Researcher: The binder covers a patch of helices and loops, with exposed hydrophobic side chains beside a run of lysines and arginines. The target is a response regulator transcription factor from Chloroflexota, possibly just one domain of it, and the binder is an antibody Fv.

Target: MPATILIVEDHDVVRKSLREWLGAVFPSFDLVEAATGEEAVTLARERPLRAVVMDIGLPQMSGIEATRRIKQAAPATEVVILTIHEGAAYRADATAAGASAYVPKRKMRALLVPTLTALLRTQEESCAAA

Starting design: VH: EVQLVESGGGLIQPGGSLRLSCVVSGFDVELDIMSWIRQAPGKGLEWVSVIWMDDKIYYADSVKGRFTISRDSSQNTLYLQMNSLRAEDTAVYYCARDDNGFNAWGQGTLVTVSS VL: DIQMTQSPSPLSASVGDRVTITCQASQDIGKDLNWYQQKPGKAPKLLIHDANNLQAGVPSRFSGSGSGTDFTFTISSLQPEDIATYYCQQYDGSSATFGGGTKVEIK

In silico complex, binder last:
């Protein structure tokens, strides 16, 4: 059964482009999309998610709040924030909500794939050690 | 290979309008962060505007309400519509890709605003 | 809005000299600072991103350091081809600000 990566982004073109890009890099993973934080939380409760790529600036529920709820429901799920916001306060809020990493969209080409790769490997190593 | 080519600069009277174009190859203009940066003759660099892949747009205060950044993915082209031009808008205008810094630049196009 | 103060401007040095340029931000920007080189008549070129990370293909005589509000750009041994104006640049999600530039000239 392939593990699932959820992509949460309200902009259709960006969300589909992320799915295509990450699908090409992680072909063994099932890629699922959500356009809202509420949808993301629902998906996290309905099925196991290995990782979530989460935008902060979502309609209604912020990605920070969505992260908090996902980590409460599924603490093993890795959440990577991917956002235009770069301020220290946003980073602190993301950390407090349980985010595993914070990737500014300005640095996405350099950081997103290596960040996900490290988190996916580290979780495997932690499970094996336990 | 990444290339950016600006065009549309020229001489214009104050109050006039120009549209600058930046034709891009080697990446998709819609999937990246694109900026306009200008440099007045003999002066430093001044950031002008940015468009993000999610269509968030920001402007420097000096150009708000007069300049409009946009893109056309079918032509892989970034635009800067400049209205109500002033003498202080005289500069070389560069387009640039922001990918952990402005790591790709065009050669620039000169805009001269003079009566 | 973050102000960037860059010094010295201008700077004259001899070939082989160690050149140091400083950039000071009006508030703490962490390591969100880049350095650019611009030769006369050319577009700027990114040399260093995130305060101290050298771009691929940039000679090792160039380096950057600092965090917070105080940043330093160094050319360890000035070469004739390093005659240029150097700019620091900060970014946040909504804007970018360049320093005023430091023109480096050969004595």
């Amino acid at each position: 059964m392939p593990a699932t990566i959820l992509i949460v982004e309200d902009h259709d073109v960006v969300r589909k482009s992320l799915r295509e890009w990450l699908g090409a890099v992680f072909p063994s993973f099932d890629l699922v999309e959500a356009a809202t934080g509420e949808e993301a939380v629902t998906l996290a409760r309905e099925r196991p998610l290995r990782a979530v790529v989460m935008d902060i600036g979502l309609p209604q529920m912020s990605g920070i709040e969505a992260t908090r709820r996902i980590k409460q429901a599924a603490p093993a799920t890795e959440v990577v924030i991917l956002t235009i916001h770069e301020g220290a306060a946003y980073r602190a809020d993301a950390t407090a909500a349980g985010a595993s990493a914070y990737v500014p969209k300005r640095k996405m080409r350099a950081l997103l794939v290596p960040t996900l790769t490290a988190l996916l490997r580290t979780q495997e190593e932690s499970c094996a050690a336990a | 290979e990444v290339q950016l080519v600006e065009s549309g600069g020229g001489l214009i009277q104050p109050g006039g309008s120009l549209r600058l174009s930046c034709v891009v190859s080697g990446f998709d203009v819609e999937l990246d962060i694109m900026s306009w940066i200008r440099q007045a003759p003999g002066k430093g660099l001044e950031w002008v505007s940015v468009i993000w892949m999610d269509d968030k747009i920001y402007y420097a205060d000096s150009v708000k309400g007069r300049f409009t950044i946009s893109r056309d993915s079918s032509q892989n082209t970034l635009y800067l519509q400049m209205n109500s031009l002033r003498a202080e808008d005289t500069a070389v205008y560069y387009c640039a890709r922001d990918d952990n810094g402005f790591n790709a630049w065009g050669q620039g196009t000169l805009v001269t605003v003079s009566s | 809005d973050i102000q960037m103060t860059q010094s010295p401007s201008p700077l004259s040095a001899s070939v082989g000299d160690r050149v140091t340029i400083t950039c000071q931000a009006s508030q703490d920007i962490g390591k969100d600072l880049n350095w650019y080189q611009q030769k006369p008549g050319k577009a700027p070129k990114l040399l260093i991103h995130d305060a101290n990370n050298l771009q691929a293909g940039v000679p090792s005589r160039f380096s950057g350091s600092g965090s917070g509000t105080d940043f330093t750009f160094t050319i360890s041994s000035l070469q004739p081809e390093d005659i240029a104006t150097y700019y620091c640049q900060q970014y946040d999600g909504s804007s970018a600000t360049f320093g005023g530039g430091t023109k480096v000239e050969i004595k």

How do they meet?

Modeller: VH reaches helical V13, V14 and S17 and loop residues H11 and I84, while both chains engage the basic stretch from K105 to R109. Numbering runs sequentially along each chain, and residues without a VH or VL label are the target's. These structures and binding effects, however believable, are computed rather than measured.

Researcher: What does VH M53F do in CDR-H2?

Modeller: Predicted affinity is lower. The methionine lies against V14 and K105; phenylalanine keeps both and reaches M108, while VH D99 gains a salt bridge to R109. Those additions don't explain the loss, though a rigid ring may fit less comfortably than a flexible chain.

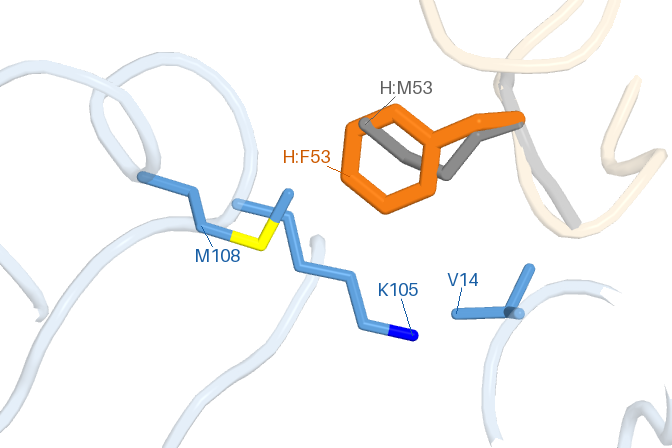
VH M53F beside V14, K105 and M108, with the old side chain gray, the new one orange and target residues blue. In every panel, a dashed line is a polar contact in that particular model; the text counts only contacts that most of the models share.

Researcher: And VH D54N with VH N100E?

Modeller: That is a large predicted loss, and the model cannot place the antibody reliably. VH D54 forms a salt bridge with K105, which neutral asparagine cannot, although it also sits near the target's acidic E9 and D55. VH N100, in CDR-H3, touches K107 and hydrogen-bonds to R106 backbone to backbone. Either edit could be responsible.

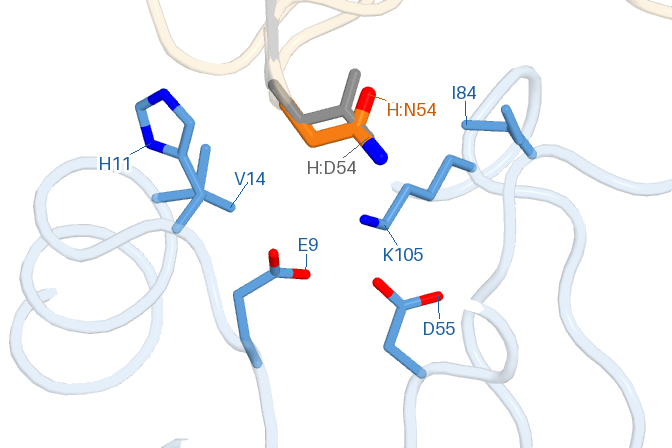
VH D54N with the target's E9, H11, V14, D55, I84 and K105.

Researcher: What about VH W52Y, VH D55G and VL D92E?

Modeller: This is expected to be a stronger binder and becomes the working design. Tryptophan rests against I84, K105 and R106; the smaller tyrosine keeps I84 and hydrogen-bonds to R106. The glycine gives up a hydrogen bond to H11, and the VL edit, in CDR-L3, loses a faint touch on E86. VH D99 also pairs with R109. Tyrosine's mix of ring and hydroxyl may suit this spot, but the edits share the credit.

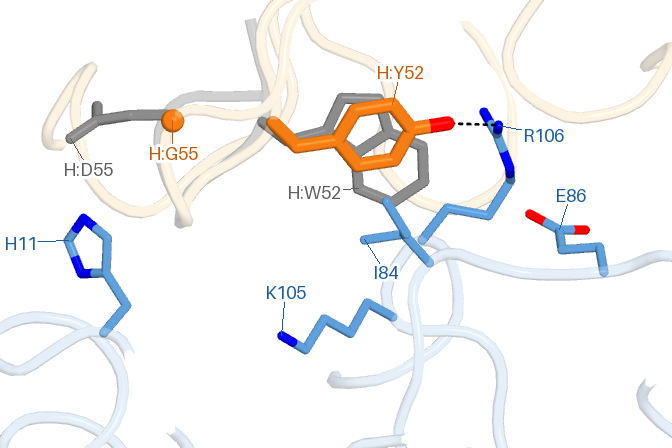
VH W52Y and VH D55G near H11, I84, E86, K105 and R106.

Researcher: How do VH K56E and VH Y58S fare in CDR-H2?

Modeller: They bring a predicted gain, and both join the working design. Glutamate leans on I84 as lysine does, while serine gives up the tyrosine's contact there. Replacing a positive charge with a negative one plausibly suits this basic surface, though no new contact accounts for the gain.

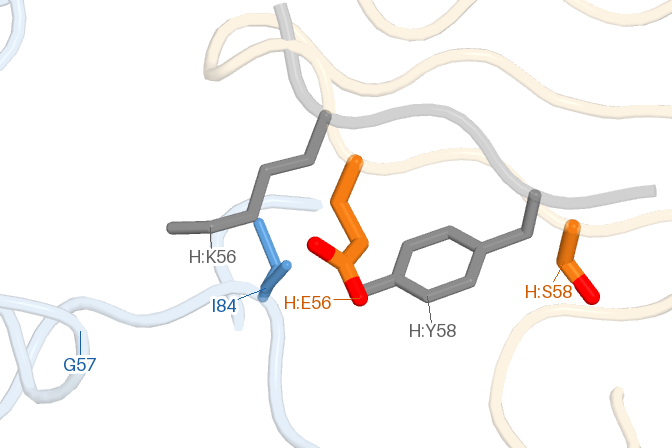
VH K56E and VH Y58S with G57 and I84.

Researcher: Suppose we combine VH D99P and VL D50E?

Modeller: The design is much less likely to bind, by the model, and has no dependable binding geometry. Proline removes VH D99's salt bridge to R109 and may constrain CDR-H3. VL D50, in CDR-L2, pairs with K107; glutamate keeps the charge but could overshoot.

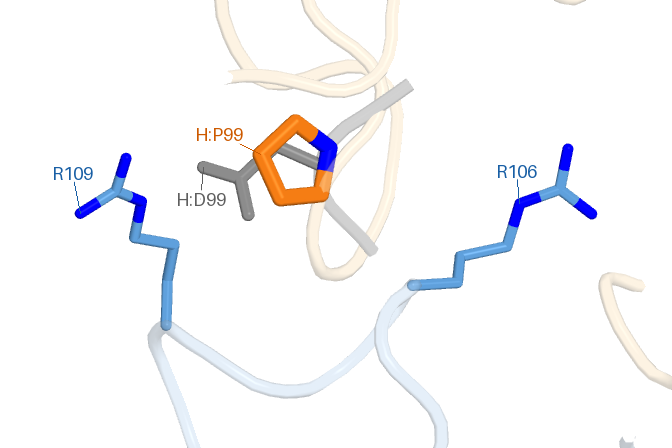
VH D99P with R106 and R109.

Researcher: And VH D98W alongside VL D32Y?

Modeller: Predicted affinity is far lower, with the arrangement of the complex uncertain. In the working design, VH D98 forms a salt bridge with R106, and VL D32, in CDR-L1, forms one with K107. Bulky aromatics cannot replace those charge pairs and may crowd the site.

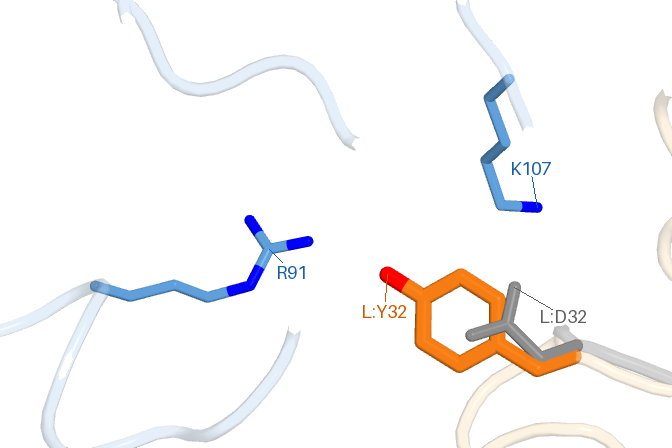
VL D32Y, laid onto the earlier design's pose, with the target's R91 and K107.

Researcher: What happens with VH Y52M and VL G93H?

Modeller: The pair is computed to be unfavorable. Methionine holds on to I84 but lacks tyrosine's hydrogen bond to R106. In CDR-L3, histidine turns glycine's glancing contact with R106 into a backbone hydrogen bond, and VH M53 reaches M108. The missing hydroxyl may outweigh those additions, but the histidine could also carry a cost.

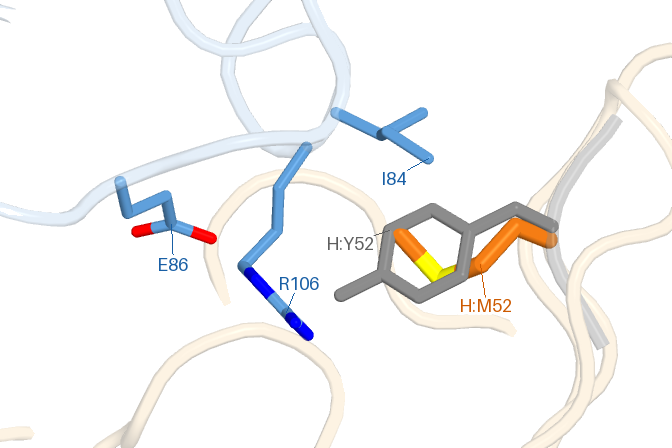
VH Y52M with I84, E86 and R106.

Researcher: What about VH D99G alone?

Modeller: It is expected to be a much weaker binder. Aspartate lies along R109 and pairs with its charge, whereas glycine only grazes R106. VH N100 also loses its packing against K107, and new contacts elsewhere, including a backbone hydrogen bond from VH L31 to R109, don't compensate. Together with the proline design, this suggests the acidic side chain helps anchor CDR-H3.

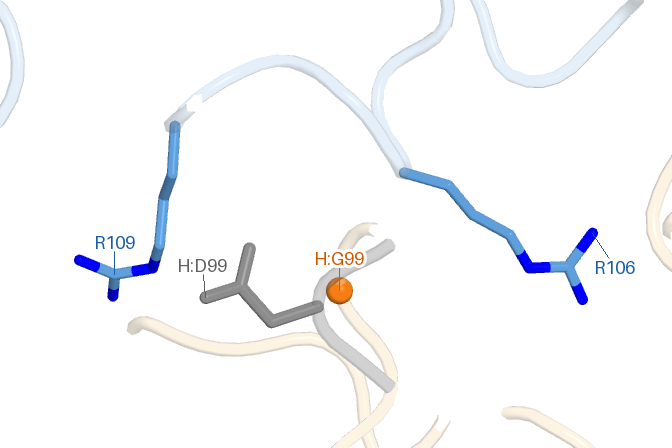
VH D99G with R106 and R109.

Researcher: How about VH I33L with VH N100R?

Modeller: The predicted loss is large, and no trustworthy placement emerges. VH I33, in CDR-H1, sits against R106, and leucine branches differently. VH N100 hydrogen-bonds to R106 and K107, so arginine would bring bulk and positive charge to an already positive stretch. Repulsion is plausible, though untested separately.

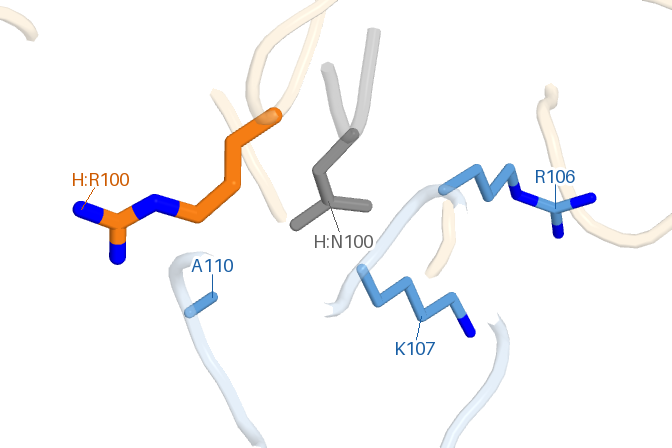
VH N100R with R106, K107 and A110.

Researcher: And shortening a side chain with VH E56D?

Modeller: Predicted affinity is essentially unchanged, so the working design keeps glutamate. Both acids touch I84, suggesting that their exact length matters little here.

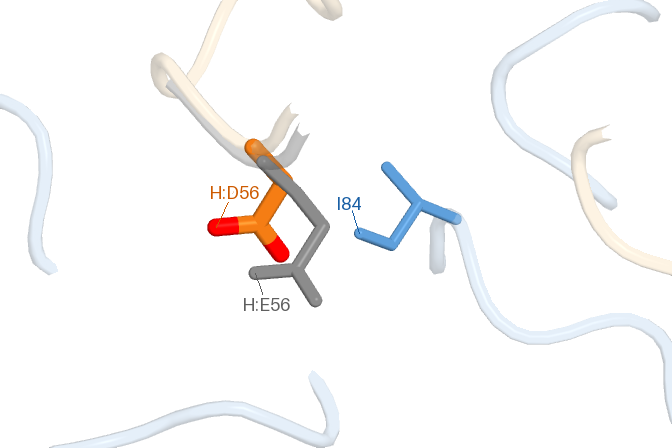
VH E56D beside I84.

Researcher: What does VL Y91P do in CDR-L3?

Modeller: It is computed to be favorable and enters the working design. Tyrosine lies against R106; proline keeps that contact and adds a hydrogen bond through its backbone. VL D32 gains a salt bridge to R106, VL E92 meets E86, and VH N100 reaches A110. The compact ring may let the surrounding loops settle closer around the arginine.

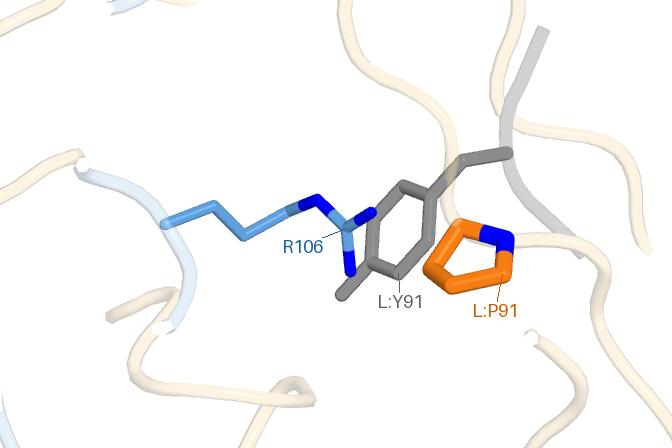
VL Y91P beside R106.

Researcher: And VH I33N combined with VL P91Y?

Modeller: Predicted affinity falls sharply. Asparagine trades isoleucine's contact with R106 for a hydrogen bond to the K105 backbone, and the restored tyrosine lacks proline's backbone bond to R106. The antibody shifts, with VH E30 and VH L31 leaving the helix carrying V13 and S17. Undoing the proline probably explains part of the loss, so the asparagine's share is unclear.

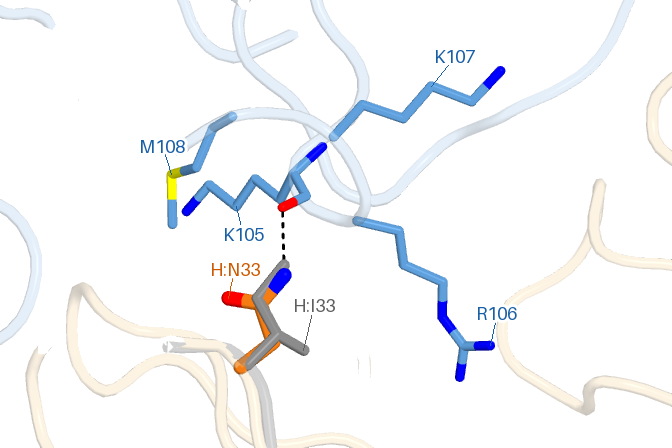
VH I33N with K105, R106, K107 and M108, the old binder laid onto the new pose.

Researcher: What if VH M53F comes with VH F102R?

Modeller: This design is far less likely to bind, by the model. Phenylalanine at VH 53 again adds M108 to V14 and K105. VH F102, in CDR-H3, makes no lasting target contact, but its replacement puts a positive charge against R109. VH E56 gains a salt bridge to K105, yet CDR-H1 lets go of V13 and S17. Repulsion may deepen the loss seen earlier with VH M53F alone.

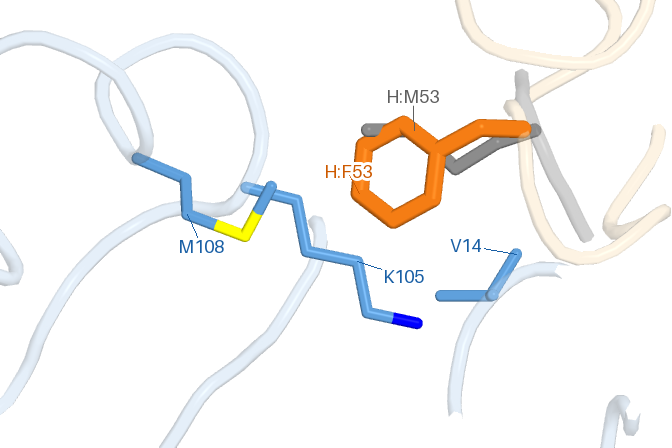
VH M53F with V14, K105 and M108.

Researcher: And VH N100D, VL I29D and VL A96W together?

Modeller: They are computed to be strongly unfavorable. Aspartate at VH 100 keeps the backbone bond to R106 and forms a salt bridge with K107, but leaves A110. The new CDR-L3 tryptophan reaches R106, which alanine does not, while VL 29 in CDR-L1 stays off the target. VL D32 loses its salt bridges to R106 and K107, perhaps through crowding or a disturbed loop, and VH R97 comes close to the like-charged R109.

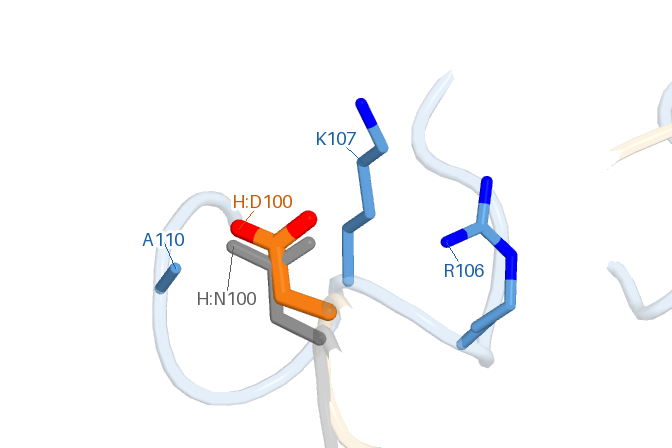
VH N100D with R106, K107 and A110.

Researcher: Which design comes out best overall?

Modeller: The one carrying VH W52Y, D55G, K56E and Y58S with VL Y91P and D92E. Its predicted affinity is far higher than the starting design's, and its interface is modelled with confidence.

Final design: VH: EVQLVESGGGLIQPGGSLRLSCVVSGFDVELDIMSWIRQAPGKGLEWVSVIYMDGEISYADSVKGRFTISRDSSQNTLYLQMNSLRAEDTAVYYCARDDNGFNAWGQGTLVTVSS VL: DIQMTQSPSPLSASVGDRVTITCQASQDIGKDLNWYQQKPGKAPKLLIHDANNLQAGVPSRFSGSGSGTDFTFTISSLQPEDIATYYCQQPEGSSATFGGGTKVEIK

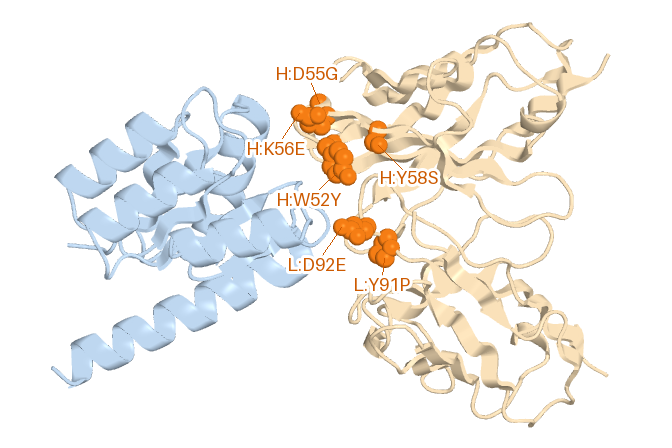
The whole final complex, with the target pale blue, the binder pale orange and side chains that differ from the start as orange spheres.

Researcher: So what does this target want from a binder?

Modeller: The predictions favor acids facing its basic stretch: VH D32 and VH D99 for R109, VL D50 for K107, and VL D32 for R106 and K107. Around R106 they favor compact VL P91, along with VH I33, VH D98 and neutral, hydrogen-bonding VH N100. Near I84 they favor tyrosine at VH 52 and either acid at VH 56, with flexible VH M53 against V14, and VH E30 and VH L31 on the helix at V13.

They disfavor removing the acid at VH 99 or putting phenylalanine at VH 53. Less certainly, since the edits come in combinations, they argue against positive charge or bulky aromatics beside the basic stretch. An added contact is no guarantee of a predicted gain, especially when existing ones are lost.